The target is 5-formyltetrahydrofolate cyclo-ligase from Mycobacteriaceae.

Target sequence: MLEAKGVDAKVAILTKPALRVRILAARRALTQVERAAETRSLQTQVIDVTAGAGTVAAYIPVGSEPGAARGAVPLLDALTGVRILVPIARSGLPMHWAEYRPGELVAAPFGLREPPPPWLPPESIAEATVLLVPALAVDHDGNRLGRGAGFYDRALPLAGADARLVAVVRDDEVLDAIPAEPHDVPMTHALTPGRGLIRLGRGSGKDRAGRREGPGMTQPT

Starting minibinder: DEKELFLIELLDFIQDSFENFLSQYIDDGKINLEKIDKKELKKLMKQHVKLIKAFEKGENWIEYMI

Co-folded model of the target and the binder:
């Protein structure tokens, strides 16, 4: 009998490009009403996870990304009382950072917006205690599927050792398995509109919902 | 078949880029075509031509974003 098992195994076998195409297609299939509802739920979750943090690294959601619904308050404008760093990506350079301030964005390539210069060095990521990391998907081991440009893969090793590395994905984008590179920095958490903050990591491995803030299953060495 | 997947990813990126650009010109939930800055639209198109050329050469177009 070849039933539900084939679906999970088939997803685990997909190459990264094939998986990206599937996820992007699913994101495109959402209606404006669904996207707006997800954006409102995500705003609540982002406010909760960043409350009391001194410095947060985040990103400006665009396109089909969660939090980018048209007509909604910009996701990062909902954050108050925290210093927000957002990425400055340029081909051939390590990722730099800049302070986000509402209404102070300038044009960037490809229809994007970013804070104006001066920009902060790549090492500034280490100042953040919570990092909201863009992702197409994340699995329960903390493997992240991005767009493939590698900027975060190169930036995340500079993050603080105790920082929360939070992949921001849709509810359906927390997967059983993603093809993993052995040297990529794993995410510590996922954040989804409907489920909120979900702890990730090895140990029980198969736990699809977060349970504790502290690691009850700290790795042996 | 891998090249087809890269093309689909490129087309998705292009769609996101133009939607982000057009979002600046929404009045009452609709795009106001008369307000679109044609100089900026042409600039955006030229930026995407670079990605299309990279794709045609068999290069990873994602590395040319920005």
């Amino acid at each position: 009998m070849l039933e539900a098992k084939g679906v999970d195994a088939k997803v685990a076998i997909l190459t990264k490009p094939a998986l990206r195409v599937r996820i992007l297609a699913a994101r495109r299939a959402l209606t404006q009403v669904e996207r707006a509802a997800e954006t409102r739920s995500l705003q609540t979750q982002v406010i909760d996870v960043t409350a009391g943090a001194g410095t947060v690294a985040a990103y400006i959601p665009v396109g089909s990304e969660p939090g980018a619904a048209r007509g909604a308050v910009p996701l990062l404008d909902a954050l108050t009382g925290v210093r927000i760093l957002v990425p400055i990506a340029r081909s051939g350079l390590p990722m730099h950072w800049a302070e986000y301030r509402p209404g102070e964005l300038v044009a960037a390539p490809f229809g994007l917006r970013e804070p104006p210069p001066p920009w902060l060095p790549p090492e500034s990521i280490a100042e953040a205690t919570v990092l909201l990391v863009p992702a197409l998907a994340v699995d329960h081991d903390g493997n992240r599927l991005g767009r493939g440009a590698g900027f975060y893969d190169r930036a995340l090793p500079l993050a603080g050792a105790d920082a929360r590395l939070v992949a921001v994905v849709r509810d359906d984008e927390v997967l059983d398995a993603i093809p993993a590179e052995p040297h990529d920095v794993p995410m510590t958490h996922a954040l989804t509109p409907g489920r909120g903050l979900i702890r990730l990591g090895r140990g029980s491995g198969k736990d699809r919902a977060g349970r504790r803030e502290g690691p009850g299953m700290t790795q042996p060495t | 078949d891998e090249k087809e997947l890269f093309l689909i990813e490129l087309l998705d990126f292009i769609q996101d880029s133009f939607e982000n650009f057009l979002s600046q010109y929404i009045d009452d939930g609709k795009i106001n075509l008369e307000k679109i800055d044609k100089k900026e639209l042409k600039k955006l198109m030229k930026q995407h031509v670079k990605l299309i050329k990279a794709f045609e050469k068999g290069e990873n177009w994602i590395e040319y974003m920005i």

Every structure and outcome here is a computed prediction rather than a measurement.

Problem: Round 1 edits the starting design, which is the reference until another surpasses it. Binder Leu5 rests against target Pro17, Ala18 and Val21, and binder Glu9 against target Arg20. What do Leu5→Phe and Glu9→Met do?

Solution: Predicted affinity hardly changes, so neither is kept. Phe5 meets the same partners, Met9 touches target Arg20 and Arg147, and binder Asn20 loses its hydrogen bond to target Gly63. The larger ring seems to find no extra surface.

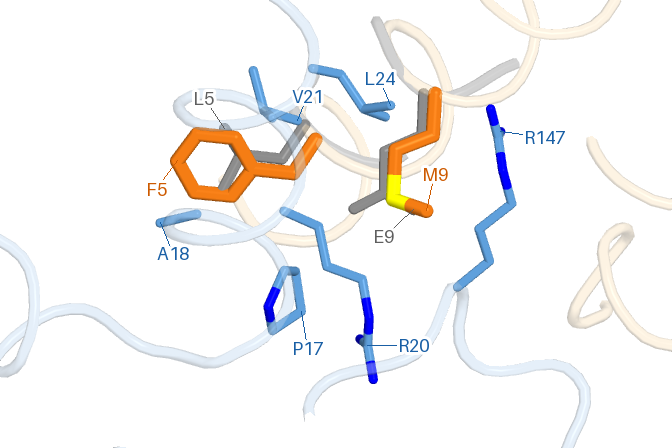
Leu5→Phe and Glu9→Met (old side chains gray, new orange) beside target Pro17, Ala18, Arg20, Val21 and Arg147 (blue). These views use one predicted model apiece and draw its polar contacts as dashes; only those that persist from model to model count as bonds in the text.

Problem: Binder Tyr64, in the C-terminal loop, only grazes target Phe110. What follows from Tyr64→Ala?

Solution: The design is predicted to bind about as well, and the reference stays. Ala64 has no lasting contact, while binder Met65 now meets target Phe110. The tyrosine ring appears dispensable.

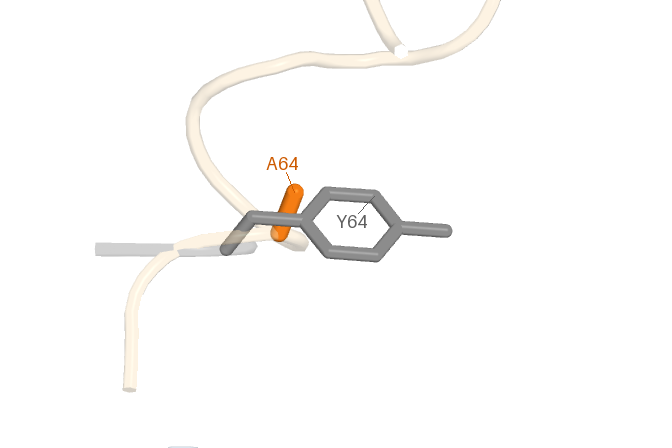
Tyr64→Ala, with no target residue near enough to draw.

Problem: In the binder's first helix, Ile8 touches target Val21, while Glu19 forms a salt bridge with target Arg28 and hydrogen-bonds through its backbone to target Arg70. How do Ile8→Lys and Glu19→Gln fare?

Solution: Predicted affinity is similar, and both are dropped. Lys8 still reaches Val21, but Gln19 merely brushes Arg28. Binder Asp12 also loses its salt bridge to target Arg147, while binder Glu9 gains one to target Arg20, perhaps offsetting the losses.

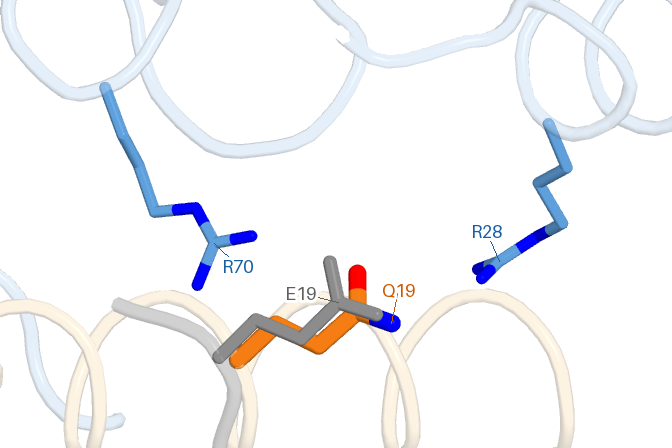
Glu19→Gln with target Arg28 and Arg70.

Problem: In the binder's second helix, Gln47 lies against target Pro109 and Phe110 and hydrogen-bonds to the latter's backbone. Binder His48 also touches Phe110. What comes of Gln47→Glu with His48→Ala?

Solution: The pair leaves predicted binding about level and is not adopted. Glu47 reproduces the glutamine's contacts, whereas Ala48 loses touch with the target, suggesting that the histidine is not essential.

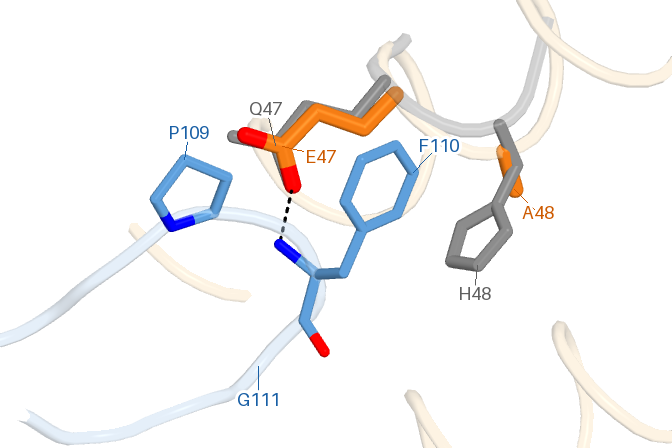
Gln47→Glu and His48→Ala near target Pro109, Phe110 and Gly111.

Problem: What if that same glutamine, beside target Pro109 and Phe110, is shortened by Gln47→Ser?

Solution: Predicted affinity holds steady, and Gln47 stays. Ser47 touches Phe110 but gives up Pro109 and the hydrogen bond, so those interactions probably contribute little.

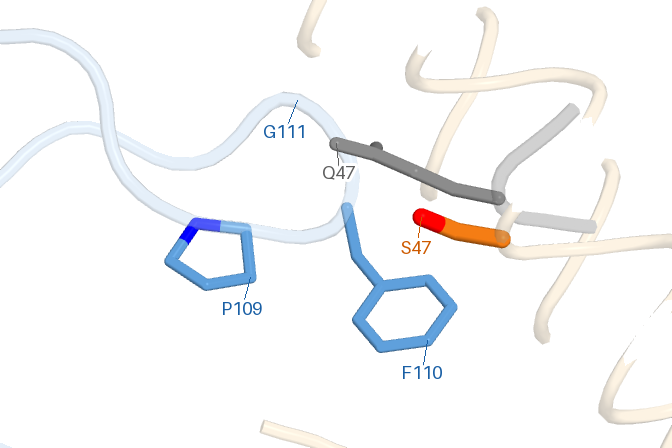
Gln47→Ser near target Pro109, Phe110 and Gly111.

Problem: Binder Leu5 covers target Pro17, Ala18 and Val21, and binder Gln15 leans on target Arg28. What is the effect of Leu5→Met with Gln15→Asp?

Solution: These edits are predicted to weaken binding and are discarded. Met5 keeps the leucine's partners, Asp15 adds a salt bridge to Arg28, and binder Glu19 gains one to target Arg35. The contacts do not explain the decline. Aspartate is a poor helix former and may repel the binder's nearby acids, but this round cannot assign blame to either edit.

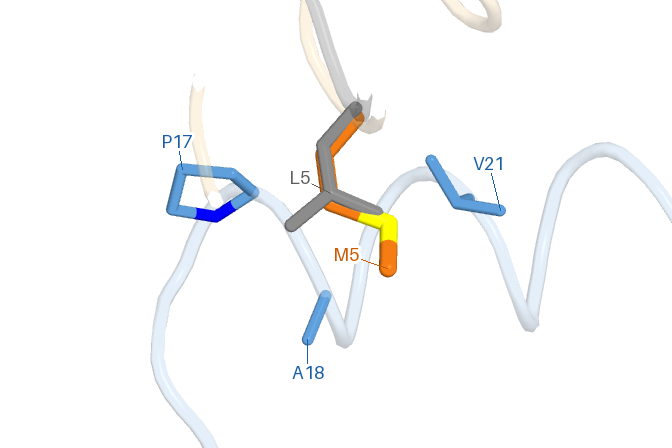
Leu5→Met against target Pro17, Ala18 and Val21.

Problem: Binder Asp16 forms salt bridges with target Arg28 and Arg147, touches target Gly63 and hydrogen-bonds to the backbone of target Ser64. Binder Ser23 skims target Arg70. How does the design respond to Asp16→Glu and Ser23→Gln?

Solution: Little changes in predicted affinity, so the reference stands. Glu16 retains Gly63 and Arg147 but loses Arg28 and Ser64. Gln23 settles against Arg70 and binder Glu9 pairs with target Arg20, which may compensate.

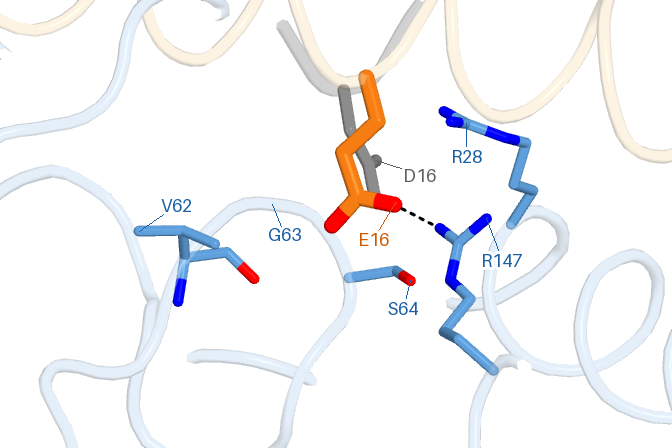
Asp16→Glu among target Arg28, Gly63, Ser64 and Arg147.

Problem: Binder Glu9 touches target Arg20, and Ile26, in the loop between the binder's helices, touches target Arg70. What happens with Glu9→Met and Ile26→Glu?

Solution: Predicted affinity increases, and this design becomes the reference. Met9 spreads across target Pro17, Arg20 and Val21, and Glu26 forms a salt bridge with Arg70. A flexible hydrophobic chain plausibly suits the proline and valine, as an acid suits the arginine. Met9 brings no net gain alongside Phe5 in round 1, but neither edit is tested alone, so the credit cannot be divided.

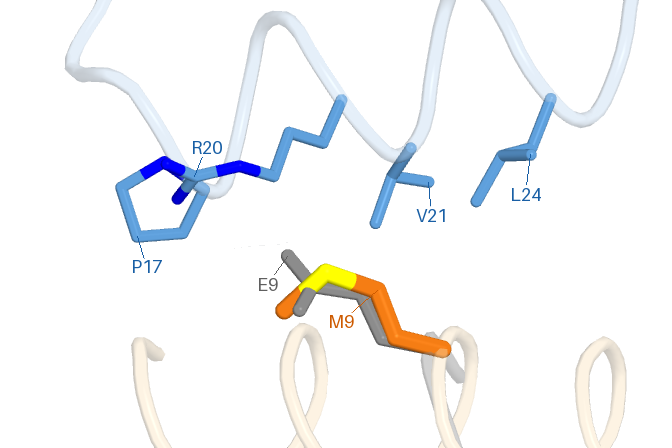
Glu9→Met beside target Pro17, Arg20, Val21 and Leu24.

Problem: Binder Leu33 has no regular target partner. The binder's terminal Ile66 contacts target Ala89 and Leu112 and shares a backbone hydrogen bond with target Ser91. What do Leu33→Tyr and Ile66→Gln bring?

Solution: Predicted binding is much the same, and neither is retained. Tyr33 stays off the interface, and Gln66 trades the isoleucine's contacts for a place against Ser91. A hydrophobic terminal residue seems optional here.

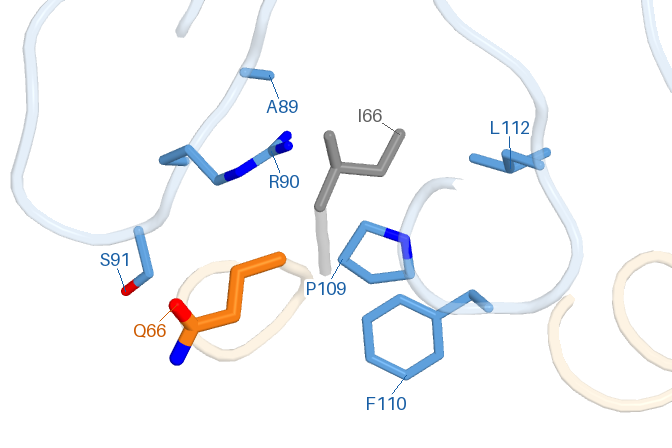
Ile66→Gln with target Ala89, Ser91, Pro109 and Leu112.

Problem: Binder Ile8 meets target Val21, while binder Lys50 makes no persistent contact. Where do Ile8→Leu and Lys50→Met lead?

Solution: The complex is predicted to be about as stable, leaving the reference in place. Leu8 keeps Val21. Met50 reaches target Phe110 as binder His48 loses it, and binder Met9 loses target Pro17, so contact may simply be redistributed.

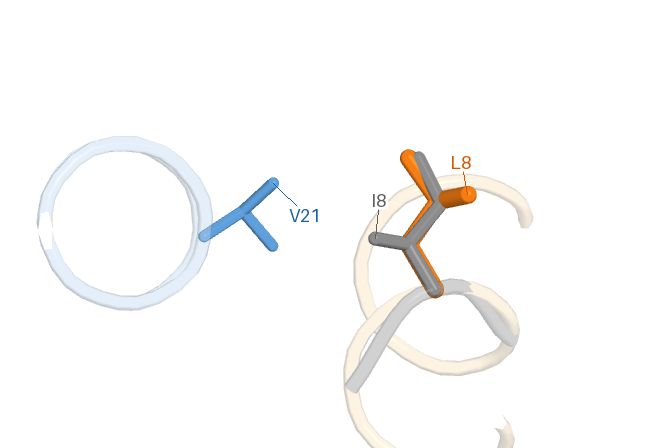
Ile8→Leu next to target Val21.

Problem: Binder His48 sits against target Phe110, and binder Tyr64 lightly brushes target Ser91 and Phe110. What results from His48→Leu and Tyr64→Phe?

Solution: The design is predicted to bind better, and both edits enter the reference. Leu48 stays on Phe110, and Phe64 rests against Ser91. Binder Gln24 gains a hydrogen bond to the backbone of target Gly111, and binder Ile66 reaches target Phe151. Leucine may match the aromatic ring better than polar histidine or short alanine, and removing the tyrosine hydroxyl may let the loop settle closer. Either edit could be responsible.

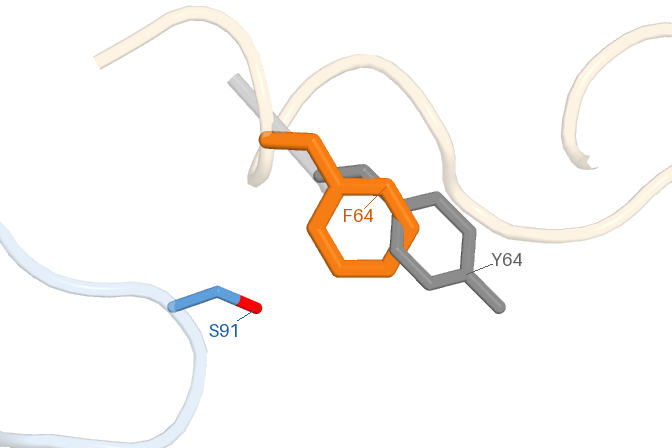
Tyr64→Phe next to target Ser91.

Problem: Binder Gln24 hydrogen-bonds to the backbone of target Gly111 and to target Arg113, which it also lies against. Binder Glu40 scarcely reaches target Ala107. How do Gln24→Asn and Glu40→Leu turn out?

Solution: Predicted affinity decreases sharply, and the pair is rejected. Leu40 contacts Ala107, and Asn24 still touches Arg113 but loses its hydrogen bonds. Elsewhere, binder Leu5 lets go of target Val21, and binder Ile66 of target Phe151. Asparagine, one carbon shorter, probably cannot place its amide where glutamine does, though Leu40 may share the blame.

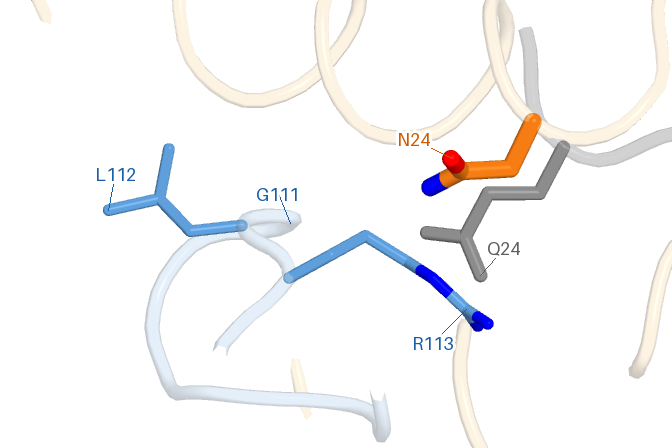
Gln24→Asn with target Gly111, Leu112 and Arg113.

Problem: Ile62, in the binder's C-terminal loop, lies over target Gly148 and Ala149. What does Ile62→Ser do?

Solution: It makes no real difference to predicted affinity, and Ile62 remains. Ser62 hydrogen-bonds to the Gly148 backbone, apparently a fair exchange for the lost nonpolar contact.

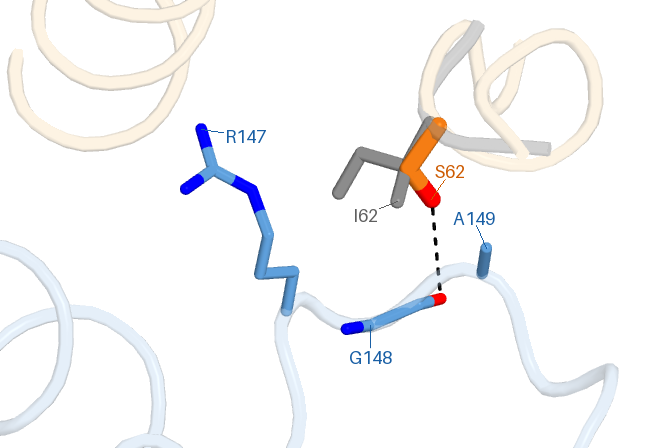
Ile62→Ser beside target Arg147, Gly148 and Ala149.

Problem: Binder Glu63 has only glancing contact with target Ser91 and Phe151. What follows from Glu63→Gln?

Solution: This edit is predicted to stabilize the complex and joins the reference. The Gln63 backbone hydrogen-bonds to Ser91, while binder Met65, Ile66 and Met9 pick up target Ala149, Pro109 and Pro17, respectively. Since the new bond uses the backbone, removing the charge may help indirectly, by changing how the loop sits.

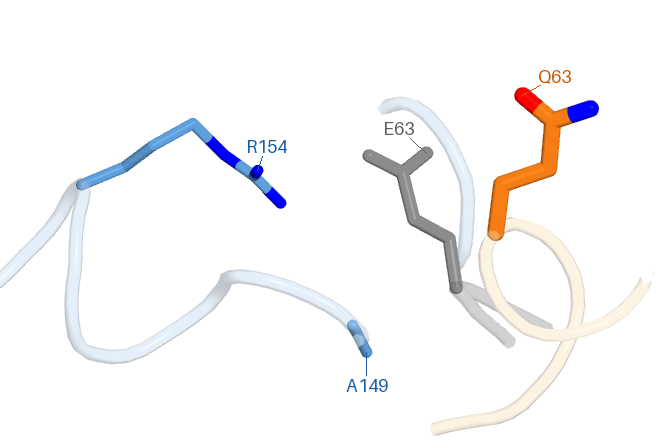
Glu63→Gln with target Ala149 and Arg154.

Problem: Binder Ser23 now has no consistent partner, and binder Gln47 still touches target Pro109 and Phe110, bonding to the latter's backbone. What comes of Ser23→Gly and Gln47→Glu?

Solution: Predicted affinity is essentially unchanged, so neither is carried forward. Gly23 stays clear of the target and Glu47 preserves the glutamine's contacts, again suggesting that position 47 is tolerant.

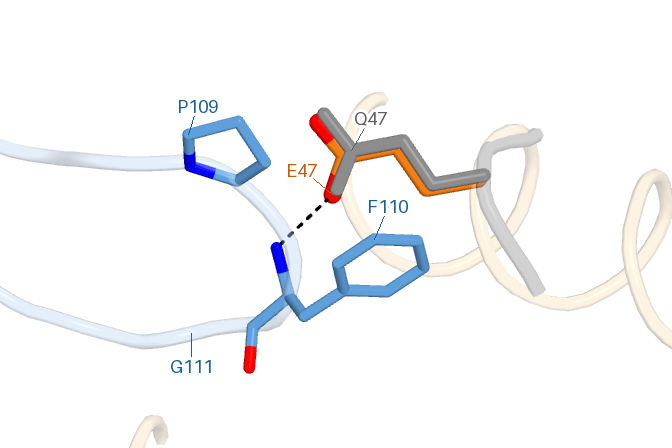
Gln47→Glu beside target Pro109, Phe110 and Gly111.

The best design combines Glu9→Met, Ile26→Glu, His48→Leu, Glu63→Gln and Tyr64→Phe. It is predicted to bind far better than the start, with a confidently modelled interface.

Final sequence: DEKELFLIMLLDFIQDSFENFLSQYEDDGKINLEKIDKKELKKLMKQLVKLIKAFEKGENWIQFMI

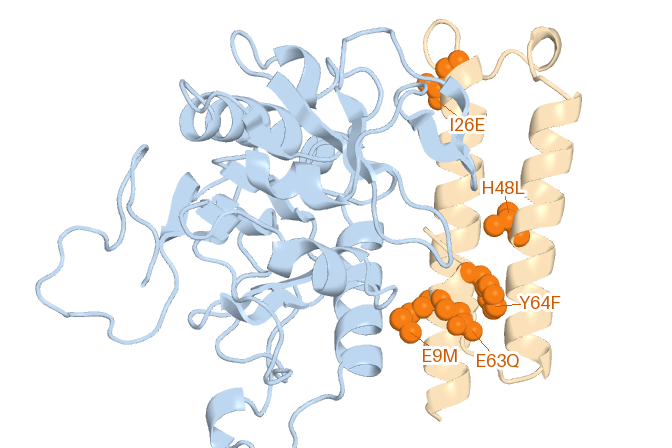
The final complex, with the target pale blue, the binder pale orange and the side chains that differ from the start as orange spheres.

The predictions favor a binder with hydrophobic side chains at 5, 6 and 9 against the target helix bearing Pro17 and Val21, and at 13, 44, 48 and 51 around target Phe110. They favor acids at binder 12 and 16 facing target Arg28 and Arg147, and an amide at 24 long enough to reach the backbone of target Gly111. An acid at binder 26 accompanies a predicted gain, although its salt bridge is absent from the final model. In the binder's C-terminal loop, neutral Gln63 is preferred to glutamate, and Phe64 may help.

Binder positions 8, 23, 47, 62 and 66 tolerate the alternatives tried. The combinations to avoid are Asn24 with Leu40 and, less severely, Met5 with Asp15, where predicted affinity is lower despite added salt bridges.